The binder, an antibody Fv, covered a mixed surface on an antitoxin from Alphaproteobacteria: a strand near the N-terminus, the helical stretch after it, and two later strands joined by a short loop. Small hydrophobic side chains lay there among polar and positively charged ones.

Target sequence: MPQVRAVPASDFSRNFGKYQDEAIKAGVINVTSHGRVVGAYLSATELEHFERLKRREREVLKIGELDDDTLAAIEAAEYGVEPR

Starting binder: VH: DVQLQESGPSLVKPSQTLSLTCSVTGDSIKYMVLSWIRKFPGNRLEYMGYVLPNGEAYYNPSLKSRISITRDTSKNQYYLDLNSVTTEDTATYYCANDDLDYWGQGTLVTVSA VL: DIVLTQSPATLSVTPGNSVSLSCRASQSIKDFLHWYQQKSHESPRLLIKYASELESGIPSRFRGRGRGTRFRLSINSVETEDFGMYFCQQTWDDPLTFGGGTKLEIK

Co-folded model of the target and the binder:
């Protein structure tokens, strides 16, 4: 299983190609500045996954206009299905 | 303006778990990456690992999964646990930022019967 | 693991003279080599990053050079506050590793 990595921004900029290759294995490279995560570089595969998750989050927000019983039924049925 | 301070017991018996705290003042640890490093007698330095904001950690393979690095954002603290210690784990332990350009004061831990 | 070998282990010098410390890497690490100073009872202090970049607040008498597998730290006109341990450290590959150190002591 790939591990999430943290890389200082100066390291990242000095060797982008290395970290691009590492992102293929790790999925995500966290980029730090002054000891703090300021962003991340995602492999193309992880970016697709992230975008799917964002679509589901937007659908849940629209569902937030529904009652709680309906939300529970939707959540119980939906997991494990690839979002369209 | 950020300060790091290690704390914990100075003496630990063999086979026990060494537990240290790094207290951070001057900023929130919410998005920080913090590292642990130790210095053995004889001046050998060993990078131990770090923990990410999401709780995932990288550990030096030399520690053979004896190590756990965790954090508590509500207390603004990081923790180091090293299991099953031996006298070979006697060292000064430091916390530092991930760039290793700012270090805590260090705390000496002696492992002795 | 990338092994960093520092030489000499101990270097005796009279204040005012210049010295050069060596660090050799077991494989190419490009310029991902950093230098630290540690005085007695103090935490390590970053001196040089990326082989040659002087850290803010470090006196200009410190100079780093090298690339690949061979690196040197030079101290021009050593001052009494410069005595202590010097470590090289690499960030090219995990795990991050340190050299064994060079002790700089008064002659």
């Amino acid at each position: 299983m790939p591990q999430v990595r943290a890389v200082p921004a100066s390291d990242f900029s000095r060797n982008f190609g290395k970290y691009q290759d590492e992102a293929i294995k790790a999925g995500v490279i966290n980029v730090t500045s002054h000891g703090r995560v300021v962003g991340a570089y995602l492999s193309a595969t992880e970016l697709e996954h992230f975008e799917r998750l964002k679509r589901r989050e937007r659908e849940v927000l629209k569902i937030g206009e529904l009652d709680d019983d309906t939300l529970a039924a939707i959540e119980a049925a939906e997991y494990g299905v690839e979002p369209r | 303006d950020v300060q790091l301070q290690e704390s914990g017991p100075s003496l630990v018996k063999p086979s026990q778990t060494l537990s240290l705290t790094c207290s951070v003042t001057g900023d929130s640890i919410k998005y920080m990456v913090l590292s642990w490093i130790r210095k053995f007698p004889g001046n050998r330095l060993e990078y131990m690992g770090y923990v990410l904001p999401n709780g995932e950690a990288y550990y030096n393979p030399s520690l053979k999964s004896r190590i756990s690095i965790t954090r508590d954002t509500s207390k603004n603290q990081y923790y180091l646990d090293l299991n099953s210690v031996t006298t070979e784990d006697t060292a000064t332990y430091y916390c530092a930022n991930d760039d290793l350009d700012y270090w805590g004061q260090g705390t000496l831990v002696t492992v002795s019967a | 693991d990338i092994v960093l070998t520092q030489s000499p282990a101990t270097l005796s010098v009279t204040p005012g003279n210049s010295v050069s410390l060596s660090c050799r890497a077991s494989q190419s690490i490009k310029d991902f080599l950093h230098w630290y100073q540690q005085k007695s009872h103090e935490s390590p202090r970053l001196l040089i990053k990326y082989a040659s970049e002087l850290e803010s607040g470090i006196p200009s008498r410190f100079r780093g050079r090298g690339r690949g597998t061979r690196f040197r730290l030079s101290i021009n006109s050593v001052e009494t506050e410069d005595f202590g341990m010097y470590f090289c450290q690499q960030t090219w590959d995990d795990p991050l590793t340190f050299g064994g150190g060079t002790k700089l002591e008064i002659k």

None of these binders was made or assayed; all structures and binding effects are predictions. H: and L: mark the binder's heavy and light chains, each numbered sequentially, and unprefixed residues belong to the target. Each design was built on the template, the best binder up to that point.

## Design 1: H:Tyr50→Ile

H:Tyr50→Ile, in CDR-H2, was predicted to be unfavorable for binding. The tyrosine had rested against Ala6 and hydrogen-bonded to its backbone. Isoleucine is shorter and has no hydroxyl, which may explain the loss, though the variant could not be placed reliably on the target. The starting binder remained the template.

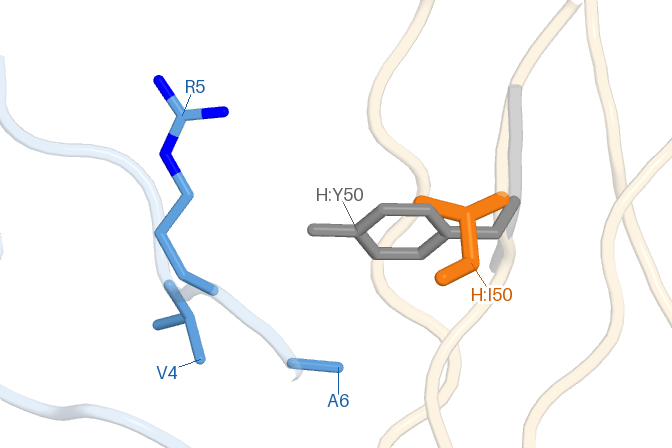
H:Tyr50→Ile laid onto the template's pose near Val4, Arg5 and Ala6, with the old side chain gray, the new one orange and target residues blue. Dashes in these pictures mark polar contacts in a single prediction; the text follows the consensus of the predictions, so the two can differ.

## Design 2: L:Glu53→Asp

Tried L:Glu53→Asp in CDR-L2; binding held steady, per model. The shorter acid kept the salt bridge to Arg14, although L:Phe32 stopped packing against that arginine. Side-chain length seemed to matter little here, and the mutation was not kept.

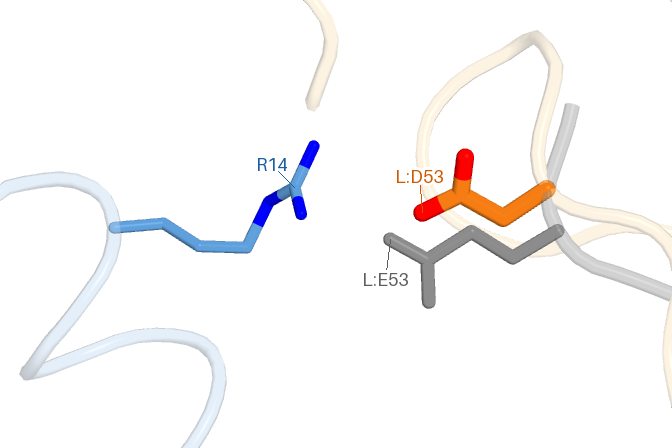
L:Glu53→Asp beside Arg14.

## Design 3: L:Asp94→Asn

With L:Asp94→Asn in CDR-L3, predicted binding was about the same as for the template. The aspartate's salt bridge to Arg5 gave way to a glancing contact from the neutral amide, suggesting that the charge pair had contributed little overall. The template was unchanged.

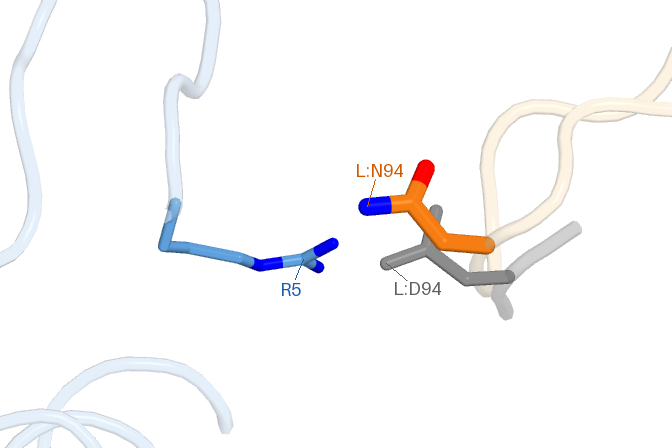
L:Asp94→Asn beside Arg5.

## Design 4: H:Asp98→Val

The binder with H:Asp98→Val, in CDR-H3, was predicted to outbind the template. Aspartate had hydrogen-bonded to Thr32, whereas valine packed against it. H:Val33 lost its own contact with Thr32, while H:Leu52 settled against Asn30 and H:Asn97 against Gly35. Stripping water from a carboxylate is costly, so a small nonpolar group may have suited this uncharged spot better. This design became the template.

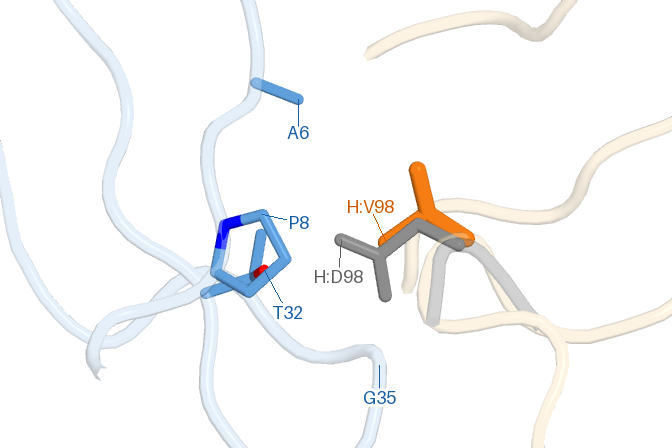
H:Asp98→Val among Ala6, Pro8, Thr32 and Gly35.

## Design 5: L:Asp94→Gln

The computed effect of L:Asp94→Gln was favorable for binding. In the current template, the aspartate no longer had a stable target contact. Glutamine lay along Arg5 and hydrogen-bonded to it, while H:Tyr58 gained packing against Val4 and H:Val98 against Gly35. Since asparagine had made no difference, albeit on an earlier template, glutamine's extra reach probably mattered more than removal of the charge. The mutation was carried forward.

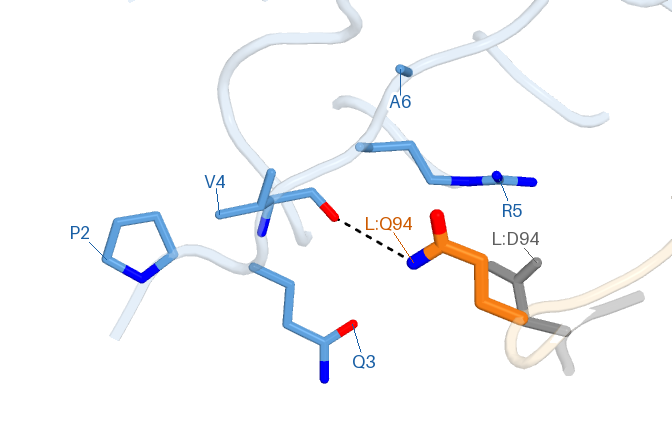
L:Asp94→Gln alongside the target stretch from Pro2 to Ala6.

## Design 6: H:Tyr31→Phe

Tried H:Tyr31→Phe in CDR-H1; modelled binding stayed level. Both residues hydrogen-bonded to Val37 backbone to backbone, an interaction that needs no hydroxyl. H:Val98 lost its packing against Gly35 at no evident cost. The template kept its tyrosine.

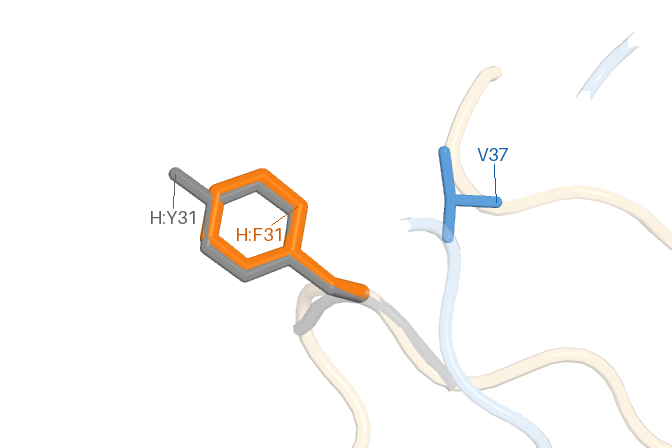
H:Tyr31→Phe beside Val37.

## Design 7: H:Met32→Tyr and L:Pro95→Leu

With H:Met32→Tyr in CDR-H1 and L:Pro95→Leu in CDR-L3, predicted binding was stronger than for the template. Methionine had only grazed Gly35 and Arg36, while tyrosine packed against both, as a flat ring can against glycine backbone and arginine. Neither proline nor leucine at L:95 made a lasting target contact.

Elsewhere, a close approach between the like charges of L:Asp93 and Glu22 disappeared, as did the hydrogen bond from L:Gln94 to Arg5 and the packing of H:Val98 against Gly35. The ring offered the most direct explanation, but leucine could have acted by reshaping its loop, and neither was tried alone. Both entered the template.

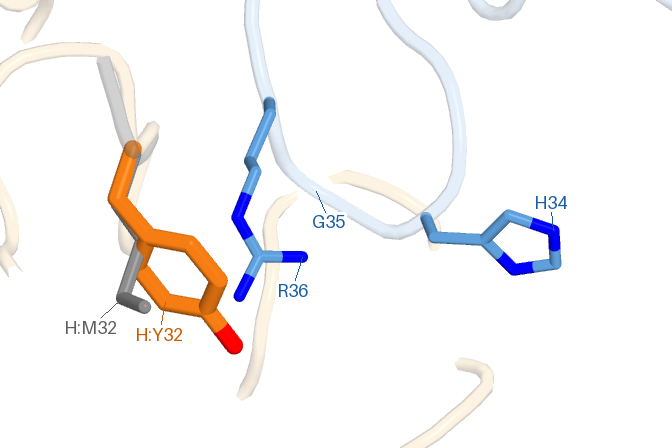
H:Met32→Tyr beside His34, Gly35 and Arg36.

## Design 8: H:Tyr31→Phe

The binder with H:Tyr31→Phe, now next to H:Tyr32, matched the template in predicted binding. The main-chain hydrogen bond to Val37 persisted, and the hydroxyl again appeared dispensable. The mutation was not adopted.

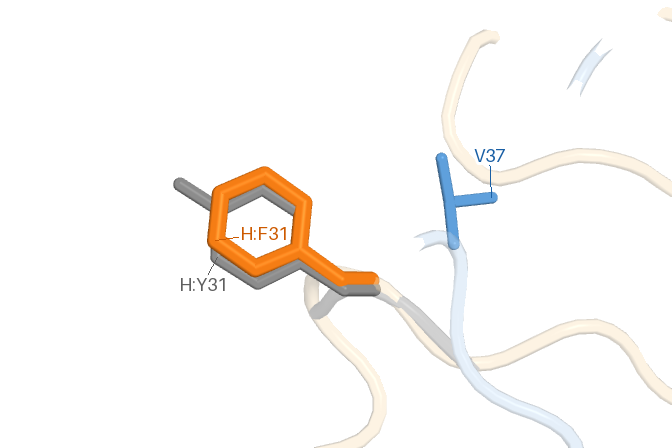
H:Tyr31→Phe with Val37.

## Design 9: L:Lys30→Ser

L:Lys30→Ser, in CDR-L1, was computed to be neutral for binding. The lysine had hydrogen-bonded to the Arg14 backbone in the starting binder, but by now it only brushed Asn15, so there was probably little to lose. Serine made no consistent contact, and H:Asp27 gained packing against Arg36. The template stood.

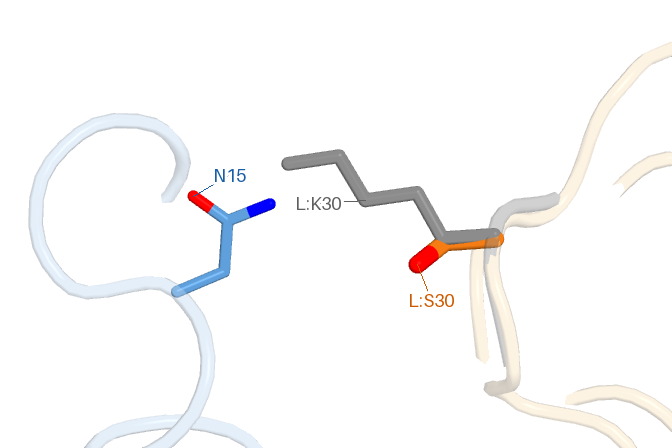
L:Lys30→Ser near Asn15.

## Design 10: L:Glu53→Ser

Tried L:Glu53→Ser; binding was essentially unchanged, per model. Serine gave up the salt bridge to Arg14 and formed nothing in its place. In the template, L:Asp31 also paired with Arg14, which may have made the glutamate redundant. The mutation was set aside.

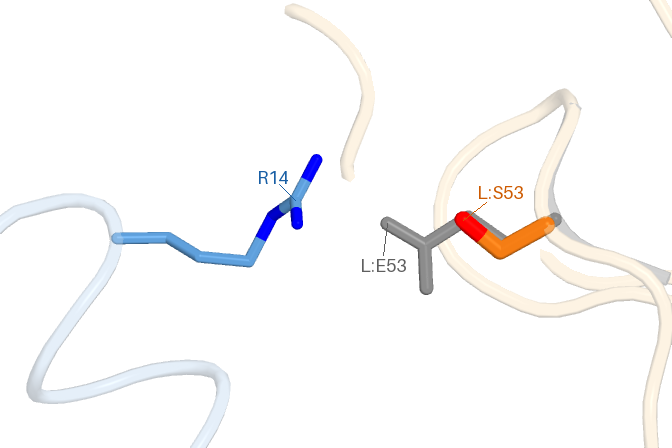
L:Glu53→Ser near Arg14.

## Design 11: L:Ser52→Asp

With L:Ser52→Asp in CDR-L2, expected binding was on a par with the template's. Neither residue engaged the target steadily, so the added negative charge apparently found no partner. The template was retained.

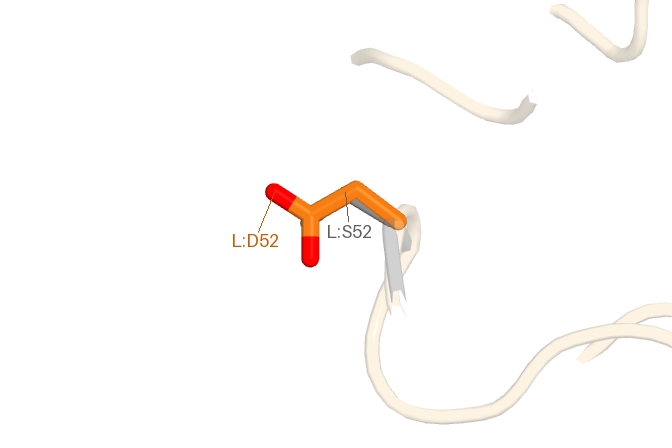
L:Ser52→Asp, with no target residue close enough to be drawn.

## Design 12: H:Tyr31→Asn

The binder with H:Tyr31→Asn was predicted to match the template. Even without a ring, the residue kept its backbone hydrogen bond to Val37, consistent with a position that works through its main chain. New packing of H:Asp27 against Arg36 and L:Phe32 against Tyr19 brought no clear benefit, and tyrosine stayed.

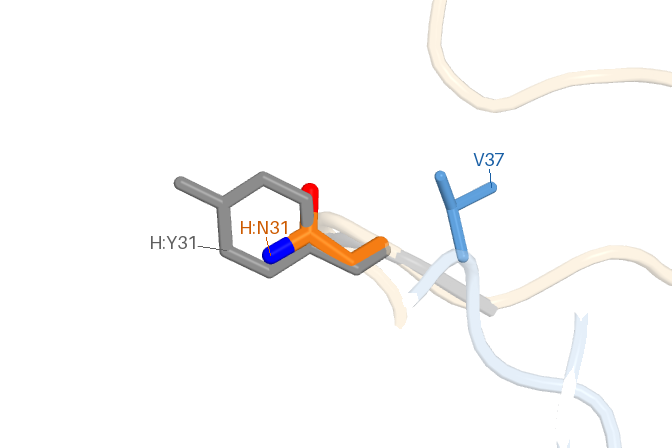
H:Tyr31→Asn beside Val37.

## Design 13: H:Val33→Thr and H:Tyr50→His

Together, H:Val33→Thr in CDR-H1 and H:Tyr50→His in CDR-H2 were predicted to be strongly unfavorable for binding. The valine had shared a main-chain hydrogen bond with Gly35, and the tyrosine had covered Val4 and Ala6 while bonding to the Ala6 backbone. No trustworthy pose emerged, leaving the new contacts unknown. Loss of the tyrosine was a plausible cause, given design 1, but the more polar threonine could also have contributed. Neither was kept.

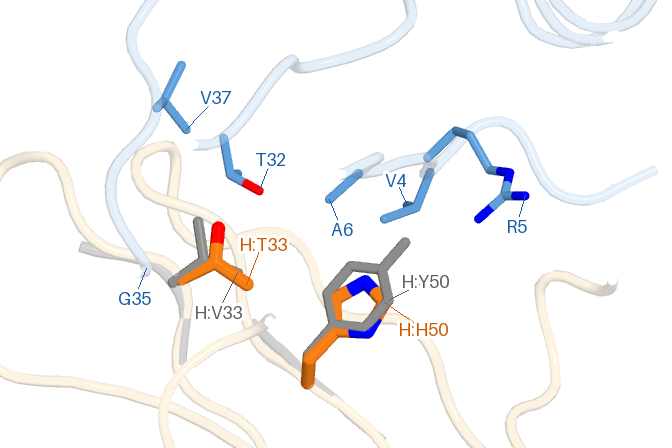
H:Val33→Thr and H:Tyr50→His laid onto the template's pose, with Val4, Arg5, Ala6, Thr32, Gly35 and Val37.

## Design 14: H:Tyr32→Lys

Tried H:Tyr32→Lys; binding dropped sharply, per model. Where the ring had lain against Gly35 and Arg36, lysine only skimmed those residues and His34. The binder shifted on the target, and H:Tyr50 lost its packing against Val4. A positive charge beside Arg36 probably compounded the loss of the ring. The template kept H:Tyr32.

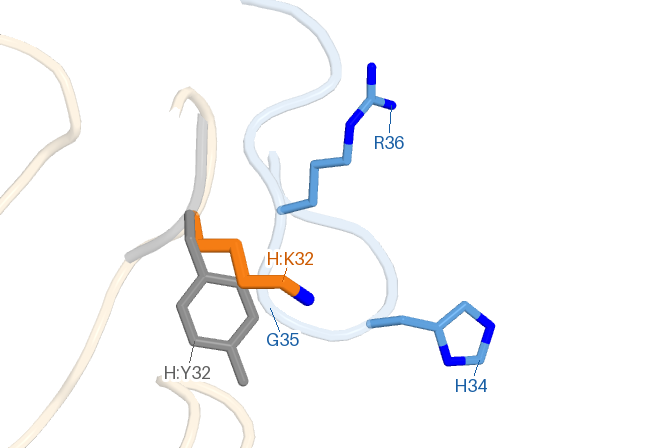
H:Tyr32→Lys near His34, Gly35 and Arg36.

## Design 15: H:Tyr32→Asp

With H:Tyr32→Asp in place, predicted binding was weaker than for the template. Aspartate formed a salt bridge with Arg36 but gave up the packing against Gly35 and Arg36. The complementary charge fared less badly than lysine, yet apparently could not replace the ring's broad contact. The mutation was dropped.

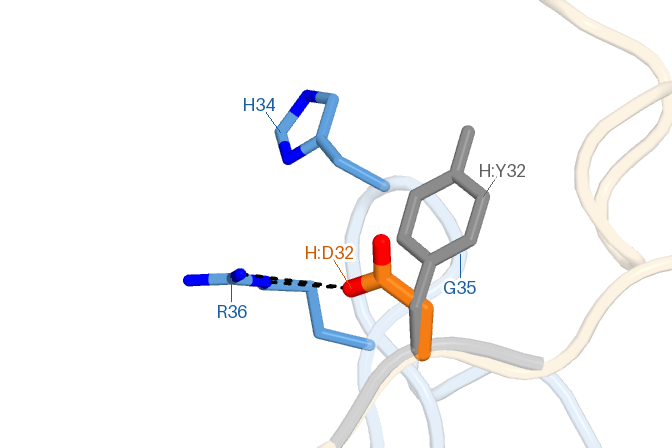
H:Tyr32→Asp near His34, Gly35 and Arg36.

## Design 16: L:Tyr50→Ile

The binder with L:Tyr50→Ile, in CDR-L2, was predicted to underperform the template. Isoleucine still packed against Ser10, Asp11 and Arg14, but lost the tyrosine's hydrogen bonds to Ser10 and to the side chain and backbone of Asp11. Added packing of H:Asp99 against Thr32 and L:Phe32 against Tyr19 did not compensate. This polar helical patch seemed to need a hydrogen-bonding partner, and the template was unchanged.

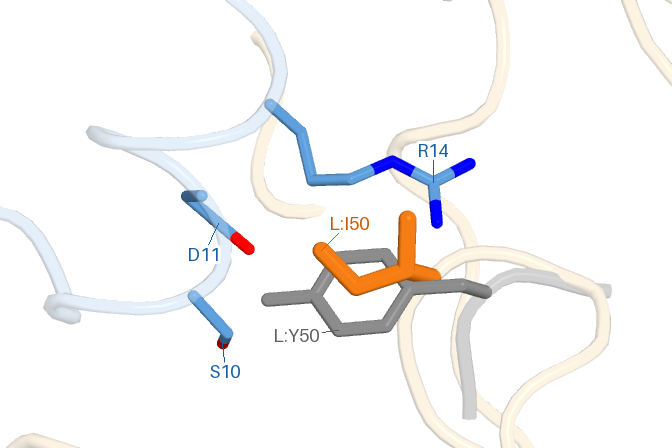
L:Tyr50→Ile with Ser10, Asp11 and Arg14.

## The resulting binder

The best binder overall was design 7, carrying H:Met32→Tyr, H:Asp98→Val, L:Asp94→Gln and L:Pro95→Leu. Its predicted binding was far better than the starting binder's, and its interface was modelled with moderate confidence.

Final sequence: VH: DVQLQESGPSLVKPSQTLSLTCSVTGDSIKYYVLSWIRKFPGNRLEYMGYVLPNGEAYYNPSLKSRISITRDTSKNQYYLDLNSVTTEDTATYYCANVDLDYWGQGTLVTVSA VL: DIVLTQSPATLSVTPGNSVSLSCRASQSIKDFLHWYQQKSHESPRLLIKYASELESGIPSRFRGRGRGTRFRLSINSVETEDFGMYFCQQTWDQLLTFGGGTKLEIK

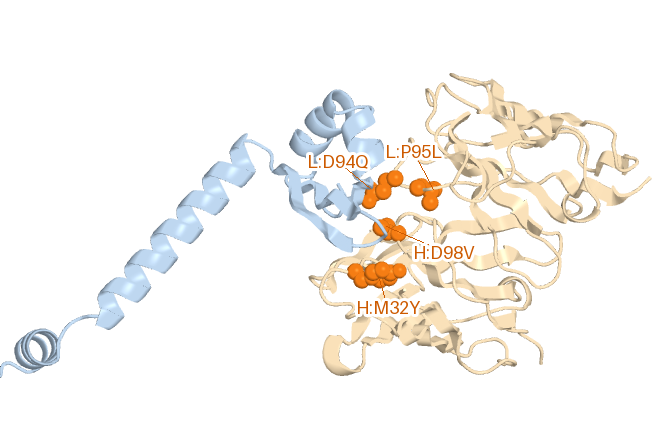
The whole final complex, with the target pale blue, the binder pale orange and the side chains that differ from the start as orange spheres.

## What the predictions favored

The predictions favored tyrosines at three sites: H:50 against Val4 and Ala6, L:50 against Ser10, Asp11 and Arg14, and H:32 against Gly35 and Arg36. The first two combined packing with hydrogen bonds, while the third supplied a broad packing face. They also favored a small nonpolar valine at H:98, against Thr32, and the long neutral amide of glutamine at L:94, which ended up lying along Arg5 and bonding to the Val4 backbone. The contribution of L:Leu95 remained unresolved.

Main-chain hydrogen bonds from H:31 to Val37 and from H:33 to Gly35 aligned CDR-H1 with the target. H:Asp99 bonded to Thr32 and the backbone of His34 and Gly35, though it was never varied. The substitutions tried at H:31, L:30, L:52 and L:53 made little difference.

The changes to avoid, by these predictions, were replacing H:Tyr50 or L:Tyr50 with a smaller side chain and putting a charge at H:32, especially a positive one. Despite its arginines, this surface appeared to reward close packing and well-placed hydrogen bonds more than salt bridges.